# Side-chain swaps in a minibinder against S-adenosylmethionine decarboxylase

The target was a bacterial S-adenosylmethionine decarboxylase proenzyme.

Target sequence: MESESGKLNALLDLVLIDLYECDRERLVDAELIRQGMLEAAELMGAEVIGDSFHTFEPWGVSGTVTIAESHLAVHTWPEYNFAAVTFETCGRHMNHEKAWAHLIRFFRAKKPKVSHQKRGFMELANIEFACKQEVG

Starting binder sequence: NEEERETLDNIHLIARAYLDLEAGEKAAQELRAAFEKNKGSAVRAIEAMIEIAEKYLGDKDKYLTDYLKDNLEDFQ

The two are predicted to dock like this:
Amino acid sequence: MESESGKLNALLDLVLIDLYECDRERLVDAELIRQGMLEAAELMGAEVIGDSFHTFEPWGVSGTVTIAESHLAVHTWPEYNFAAVTFETCGRHMNHEKAWAHLIRFFRAKKPKVSHQKRGFMELANIEFACKQEVG
Amino acid sequence: NEEERETLDNIHLIARAYLDLEAGEKAAQELRAAFEKNKGSAVRAIEAMIEIAEKYLGDKDKYLTDYLKDNLEDFQ
Repeated sequence: MESESGKLNALLDLVLIDLYECDRERLVDAELIRQGMLEAAELMGAEVIGDSFHTFEPWGVSGTVTIAESHLAVHTWPEYNFAAVTFETCGRHMNHEKAWAHLIRFFRAKKPKVSHQKRGFMELANIEFACKQEVG
Repeated sequence: NEEERETLDNIHLIARAYLDLEAGEKAAQELRAAFEKNKGSAVRAIEAMIEIAEKYLGDKDKYLTDYLKDNLEDFQ
């Protein structure tokens, strides 16, 4: 008889959001994208520690928001009307769905795709000790 | 067929999250219930979600309805 106590749980939950057919004007301004990403972090209830955003030549934005539970990342390709967003969190479930729905709205993506990946599969007992990162 | 289920589940997830954001948890729960009741048929499930989206967002926001209709065409 196999019990559920032998089931592995993940240390990390990744949500990968591909934002196809965005409005191009939403993909080029690093400060506007920074604000959109910070709003997403707020919607998921994350404690923001910091952020870093950069505009590439000739265009395109890459950025991260560091949160107590891990980070959010974005990279845009205005030449393809495309943005990639990653949510990486650890610990207890966070309600990230409103956050990435907000970004679908922010980027005006017409063909969003969302996928999940879990990493760091461990025995249940080990999860209780590994959940939290402290930033010094 | 696994791809079809994954695609349908993705459509439902996006629709529910968008509706929750725009119209609140009650609307999102109704959309989820409509999806679950009809998920034996991709066409019927998407049609049921369109009905809920129109109920809550109708004239105010066409994004979700348009998204669902575009996807419905892929299954017909």

All structures and outcomes came from comparing computer predictions of the complex, and none was measured.

Step 1. With Leu13 to Glu, in its first helix, the binder was expected to bind more tightly. The leucine had rested against the target's Glu97, Trp100 and Val114. The glutamate kept the Trp100 contact and formed a hydrogen bond to the target's His116, while the binder's Ile14 gained contact with target Lys113. The new bond may have outweighed the cost of placing a negative charge near Glu97. This variant became the template, the design on which further swaps were made.

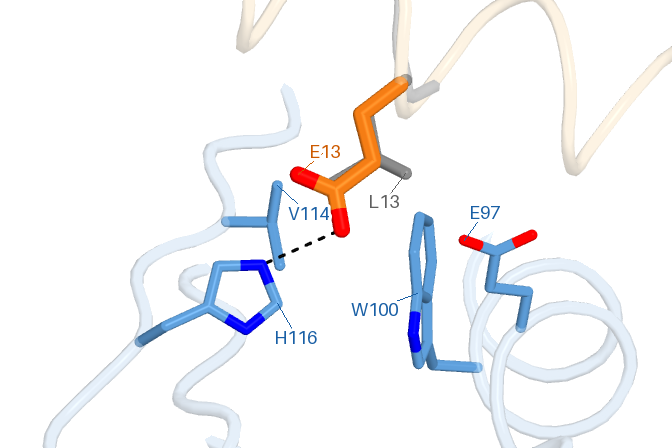
Leu13 to Glu, with the old side chain in gray, the new one in orange, and target Glu97, Trp100, Val114 and His116 in blue. Here and below, any dashes link polar atoms that lie close in one sampled model; the discussion ignores those that don't recur across predictions.

Step 2. Computed binding for Asp20 to Asn with Asp70 to Asn was essentially unaltered. Asp20, in the first helix, had only grazed the target's Lys98, as had Asp70, in the fourth, the target's Lys111. Asn20 settled against Lys98, and Asn70 found no lasting partner. Neither negative charge appeared to contribute much, and the template was kept.

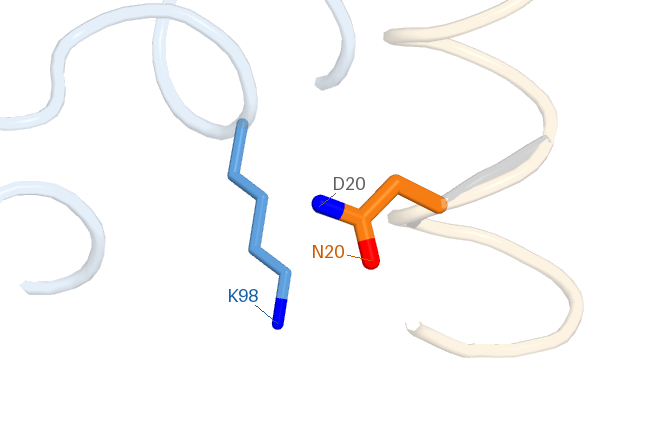
Asp20 to Asn beside target Lys98.

Step 3. Incorporating Glu13 to Lys was predicted to reduce affinity sharply. The lysine still lay against the target's Trp100 but lost His116, and the binder's Asn10 and Ile14 lost packing against target Val114 and Lys113, respectively. A positive charge might have seemed a better neighbour for the target's Glu97, but no salt bridge formed. A looser hold on the target strand bearing His116 was a plausible cause, and the swap was discarded.

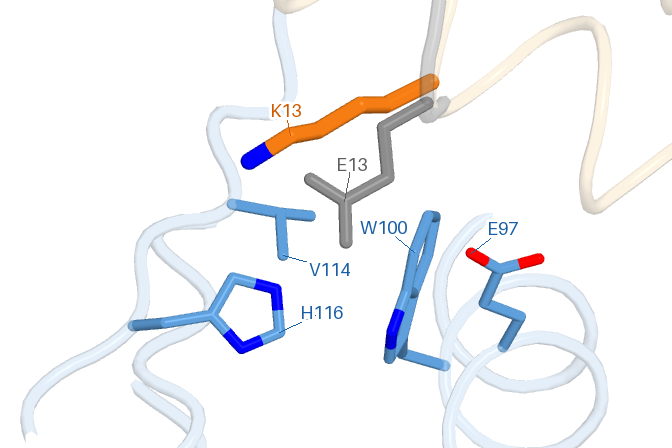
Glu13 to Lys with target Glu97, Trp100, Val114 and His116.

Step 4. Carrying Glu13 to Gln and Arg16 to Met, the binder formed a modelled interaction far weaker than the template's. Gln13 retained the hydrogen bond to the target's His116 but no longer lay against Trp100. One helical turn along, Met16 gave up the arginine's salt bridge to target Glu97 and made no steady contact in its place. Either loss could have been responsible, and neither swap was kept.

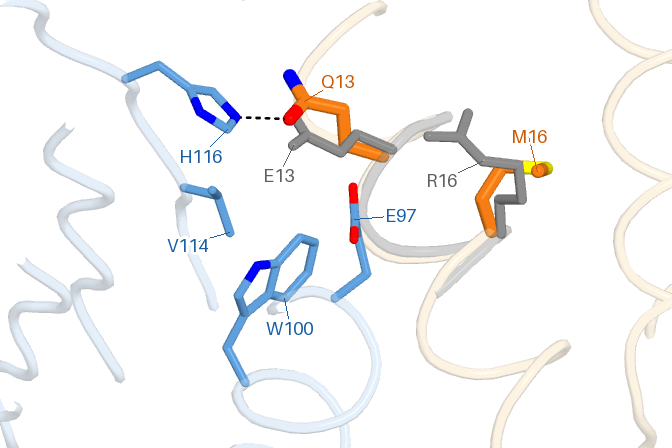
Glu13 to Gln and Arg16 to Met with target Glu97, Trp100, Val114 and His116.

Step 5. The variant combining Glu13 to Leu with Asp20 to Arg was predicted to be strongly affinity-lowering. The restored leucine touched the target's Trp100 and Val114 but could not hydrogen-bond to His116. Arg20 formed a new salt bridge with target Glu97, which did not rescue the pair. Reversing step 1 probably explained part of the decline, although the arginine's own effect was not isolated. The template stood.

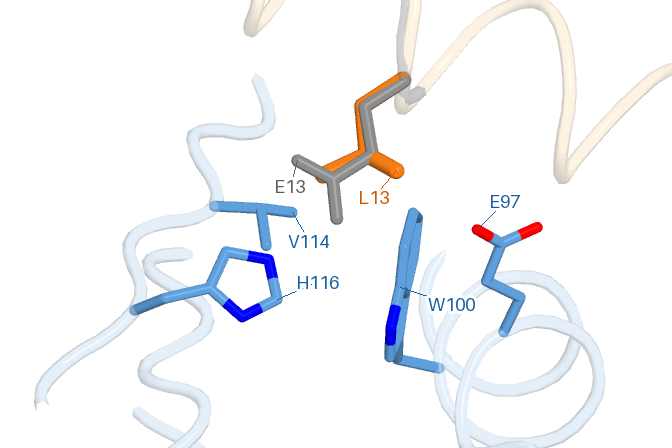
Glu13 to Leu with target Glu97, Trp100, Val114 and His116.

Step 6. With Ile14 to Lys and Leu21 to Glu, the binder was expected to bind far less tightly. Both sat in the first helix, Ile14 against the target's Trp100, Pro112, Lys113 and Val114, and Leu21 against its Ala101, His102 and Arg105. The variant could not be placed reliably on the target, so its contacts were unknown. Burying charges against largely nonpolar surfaces is costly and may have disrupted the fit. The pair was dropped.

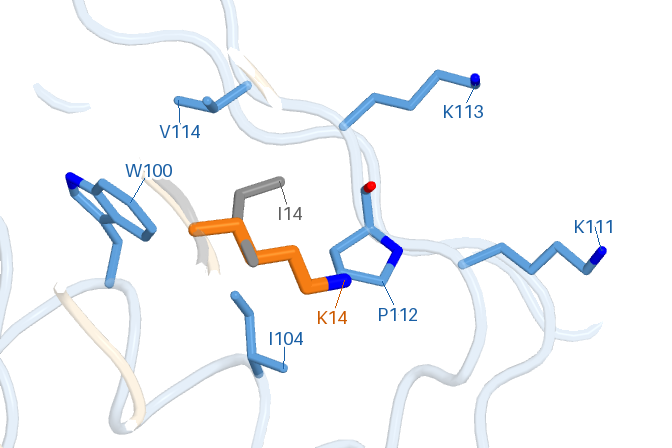
Ile14 to Lys, with the variant overlaid on the template's pose, near target Trp100, Ile104, Pro112 and Val114.

Step 7. Tighter binding was computed for Asp20 to Ala with Glu22 to Met. Ala20 sat against the target's Lys98, which the aspartate had scarcely reached. Met22, also in the first helix, traded a salt bridge with target Arg105 for packing against the same residue. Lysine and arginine have long hydrocarbon stems that can accommodate nonpolar neighbours, and exposed salt bridges are often worth little, which may explain the gain. The two swaps entered the template together, their contributions unresolved.

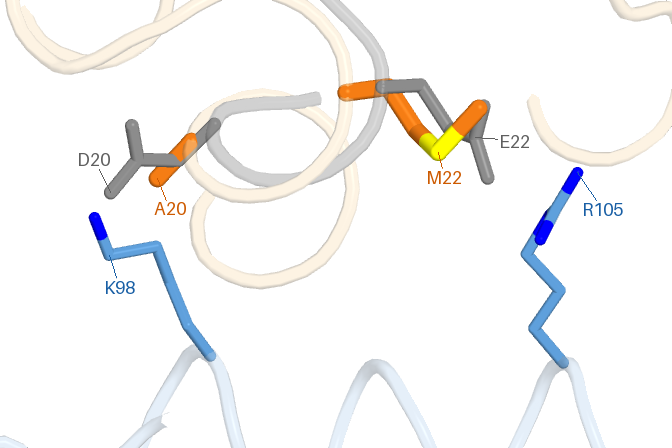
Asp20 to Ala and Glu22 to Met with target Lys98 and Arg105.

Step 8. Incorporating Glu13 to Ile and Tyr63 to Phe greatly reduced predicted affinity. Ile13 touched only the target's Trp100, losing Val114 and His116. In the fourth helix, Phe63 stayed against target Ile104 but lacked the hydroxyl with which tyrosine had bonded to the backbone of target Ala109. Each swap thus removed a hydrogen bond, and either or both may have mattered. Neither was retained.

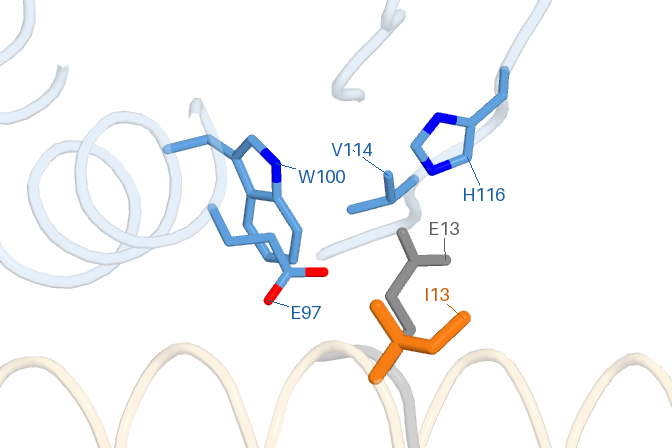
Glu13 to Ile with target Glu97, Trp100, Val114 and His116.

Step 9. Carrying Asn10 to Leu and Glu13 to Asp, the binder had a much weaker predicted interaction than the template, and no dependable binding position emerged. Asn10, in the first helix, had hydrogen-bonded to the backbone of the target's Val114, which a leucine side chain cannot do. Aspartate preserved the charge at position 13 but, being one carbon shorter, may have fallen short of target His116. Both explanations remained tentative, and the template was unchanged.

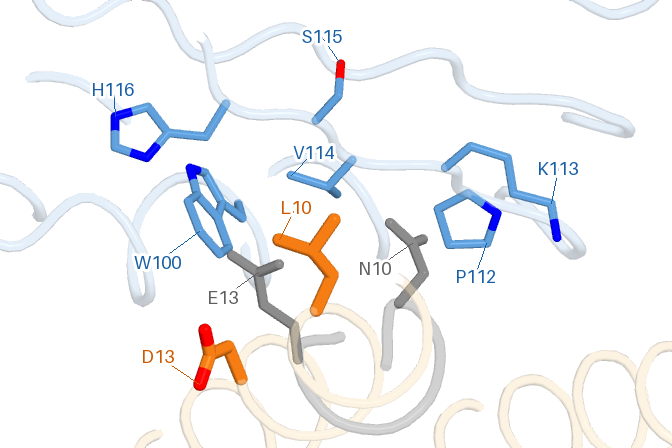
Asn10 to Leu and Glu13 to Asp with target Trp100 and the stretch from Pro112 to His116.

Step 10. The variant with Asn10 to Arg alone was modelled as strongly affinity-lowering. The arginine still touched the target's Val114 but lost the hydrogen bond to its backbone, and the binder's Ala20 lost contact with target Lys98. This suggested that position 10 needed a polar group at the right distance from the strand, which the short amide supplied. Asn10 was kept.

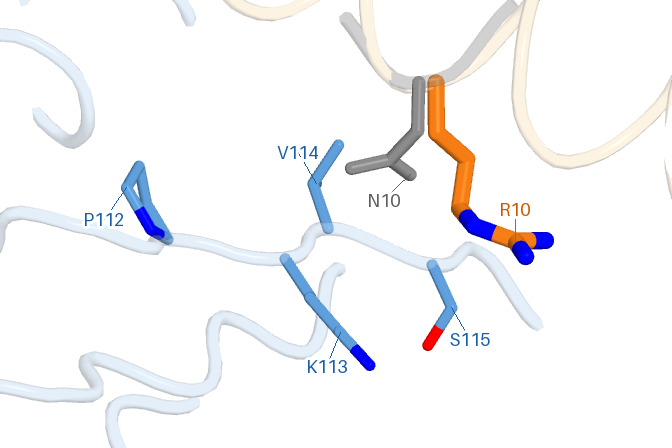
Asn10 to Arg with target Pro112, Lys113, Val114 and Ser115.

Step 11. With Tyr18 to Asp and Ala20 to Leu, both in the first helix, the binder was expected to bind more tightly. Tyr18 had leaned on the target's Arg105, whereas Asp18 formed a salt bridge with it. Leu20 contacted target Lys98, as the alanine had. The binder's Tyr63 also gained contact with Arg105, while its Ile14 lost target Lys113. The new charge pair was a plausible source of the gain, though this step did not isolate it. Both swaps joined the template.

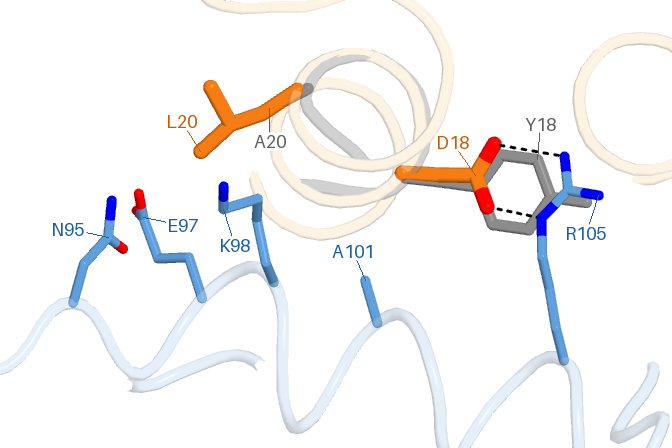
Tyr18 to Asp and Ala20 to Leu with target Asn95, Glu97, Lys98, Ala101 and Arg105.

Step 12. Binding computed for Arg16 to His was about the same as before. The salt bridge to the target's Glu97 gave way to a marginal contact, so that bridge appeared dispensable in this template. This hinted that Gln13 had been the costlier swap in step 4, although methionine and histidine need not behave alike. The template retained Arg16.

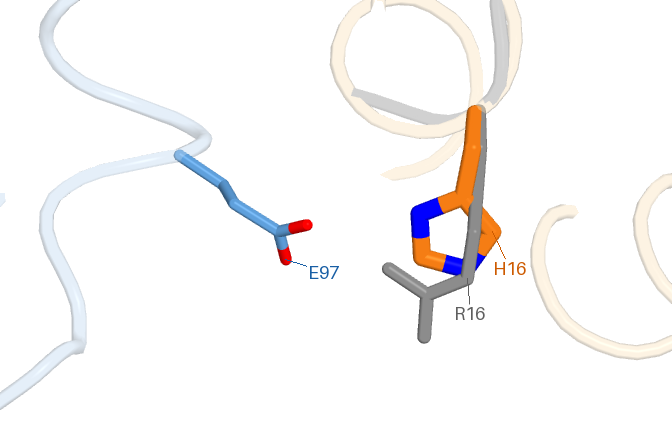
Arg16 to His beside target Glu97.

Step 13. Incorporating Ile14 to Glu and Asp18 to Leu was predicted to cut affinity steeply, and the binder's placement became uncertain. The swaps removed the isoleucine that had nestled among the target's Trp100, Pro112 and Val114, along with the aspartate paired with its Arg105. As in step 6, a charge at position 14 coincided with an unreliable pose, consistent with a need for a nonpolar residue, though both cases involved a second swap. The pair was set aside.

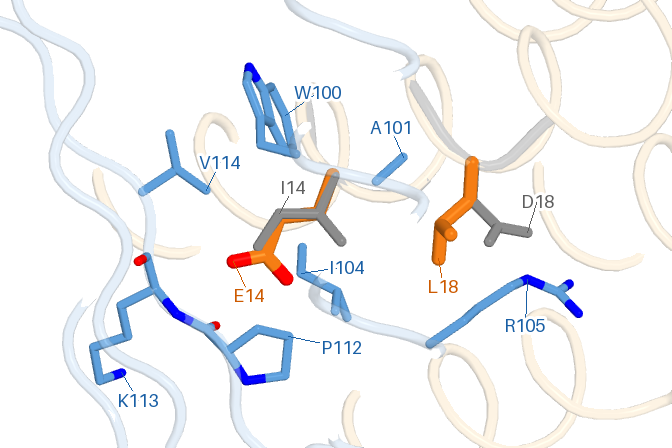
Ile14 to Glu and Asp18 to Leu, with the variant overlaid on the template's pose, near target Trp100, Arg105, Pro112 and Val114.

Step 14. Carrying Leu20 to Asp, the binder formed a modelled interaction that roughly matched the template's. Both side chains lay against the target's Lys98. Because the starting residue could return at no evident cost, the gains of steps 7 and 11 probably owed more to Met22 and Asp18 than to position 20. Leu20 stayed in the template.

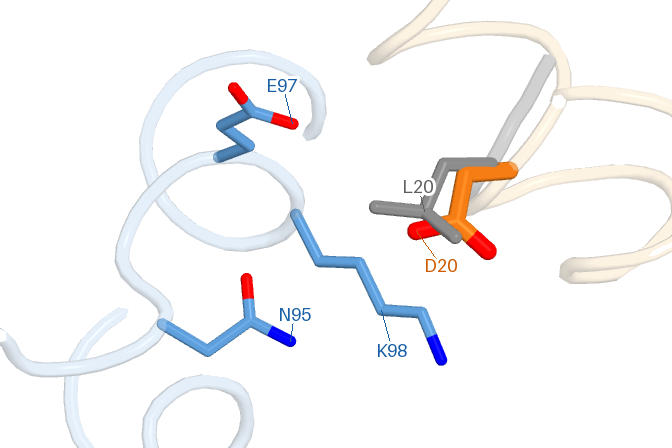
Leu20 to Asp with target Asn95, Glu97 and Lys98.

Step 15. The variant combining Glu13 to Lys with Asp18 to Met was predicted to be markedly affinity-lowering. Yet Lys13 touched the target's Trp100 and hydrogen-bonded to its His116 and Val114 backbone, and Met18 lay against target Ile104 and Arg105. The binder's Asn10, Ile14 and Tyr63 gained contacts too. These additions did not explain the result. The lost salt bridge to Arg105, or the removal of negative charge facing a lysine- and arginine-rich site, may have dominated. Neither swap was adopted.

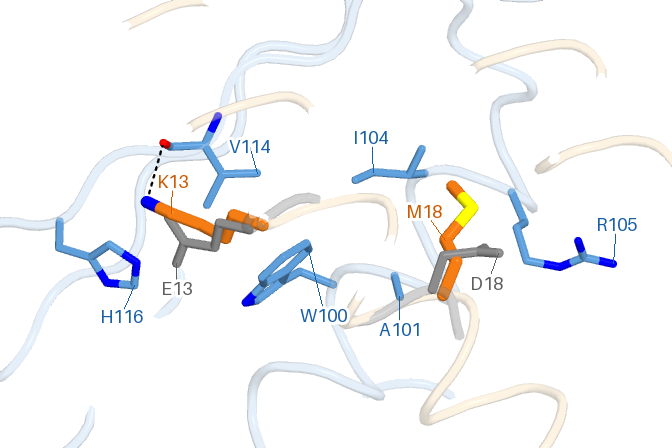
Glu13 to Lys and Asp18 to Met with target Trp100, Ile104, Arg105, Val114 and His116.

Step 16. With Asp18 to Pro, the binder was expected to bind much less tightly. The proline touched the target's Ala101 instead of pairing with Arg105. The binder's Tyr63 also lost Arg105, although its Glu13 gained target Val114. Proline lacks the backbone amide hydrogen that a helix uses, so strain may have compounded the loss of the salt bridge. Asp18 was retained.

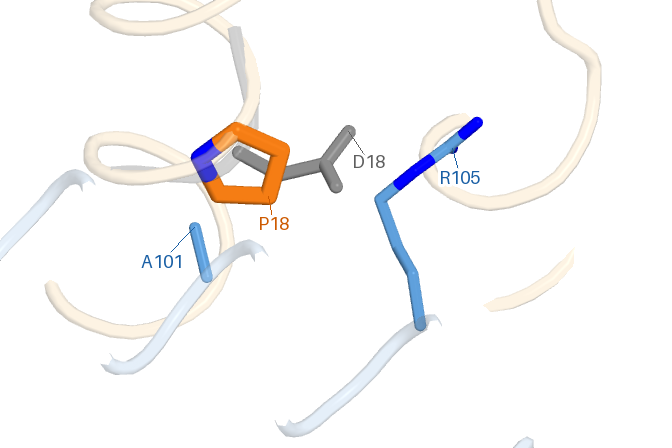
Asp18 to Pro with target Ala101 and Arg105.

Step 17. Weaker binding was computed for Glu13 to Leu with Asp70 to Ser. Leu13 again lay against the target's Trp100 and Val114 without bonding to His116. Ser70, like the aspartate, only brushed target Lys111. Given steps 1 and 2, position 13 was the likelier cause, and the template was left as it was.

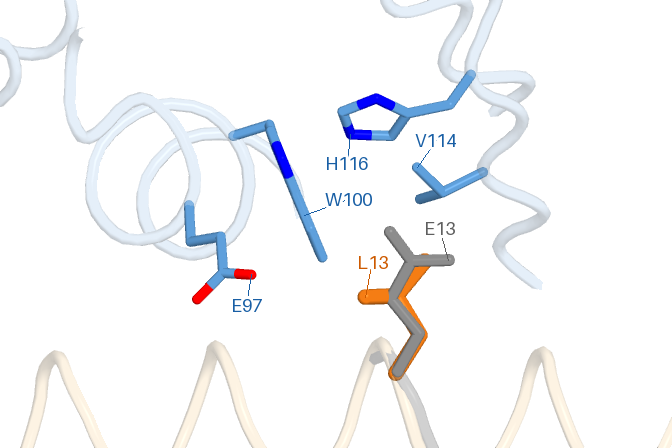
Glu13 to Leu among target Glu97, Trp100, Val114 and His116.

Step 18. Incorporating Tyr63 to Glu caused a large drop in predicted affinity. The tyrosine had rested on the target's Ile104 and Arg105 and hydrogen-bonded to its Ala109 backbone. The glutamate hardly reached Arg105 despite their opposite charges, and the binder's Tyr67 lost contact with target Pro112. Tyr63 therefore seemed to hold the fourth helix against the target, and the swap was rejected.

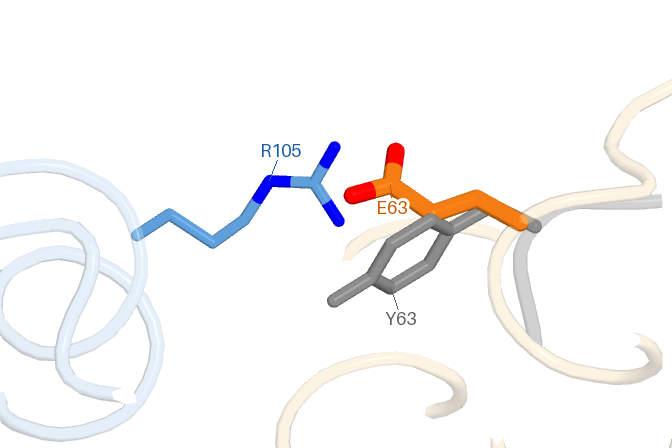
Tyr63 to Glu beside target Arg105, with the earlier binder overlaid on the new pose.

The best design was the template from step 11, which was predicted to bind far more tightly than the starting binder, with a confidently modelled interface. It carried Leu13 to Glu, Tyr18 to Asp, Asp20 to Leu and Glu22 to Met.

Final binder sequence: NEEERETLDNIHEIARADLLLMAGEKAAQELRAAFEKNKGSAVRAIEAMIEIAEKYLGDKDKYLTDYLKDNLEDFQ

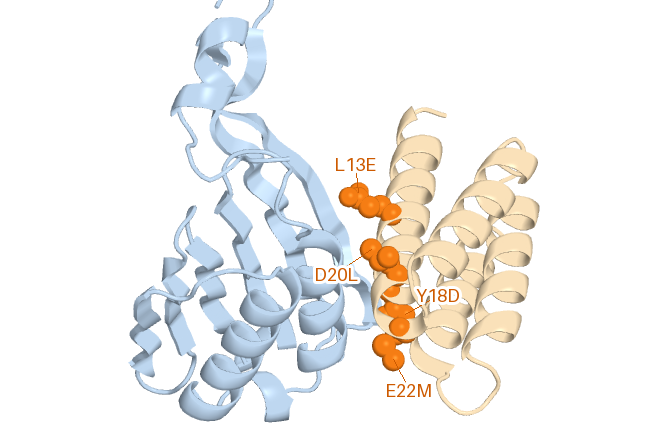
The final complex, with the target in pale blue, the binder in pale orange, and side chains that differ from the start as orange spheres.

Overall, the predictions favored a binder with nonpolar central contacts flanked by well-placed polar groups. Single swaps gave the clearest support to Asn10, a short amide bonded to the target's Val114 backbone; Glu13, a long acidic side chain reaching target Trp100 and His116; and Tyr63, an aromatic ring on target Ile104 with a hydroxyl for the Ala109 backbone. Evidence mostly from paired swaps favored nonpolar residues at binder positions 14 and 21, and an acid at 18 with methionine at 22 beside the target's Arg105. Binder positions 16, 20 and 70 tolerated some variation. The predictions disfavored arginine at 10, lysine or nonpolar residues at 13, proline at 18, glutamate at 63 and, less certainly, charges at 14 and 21.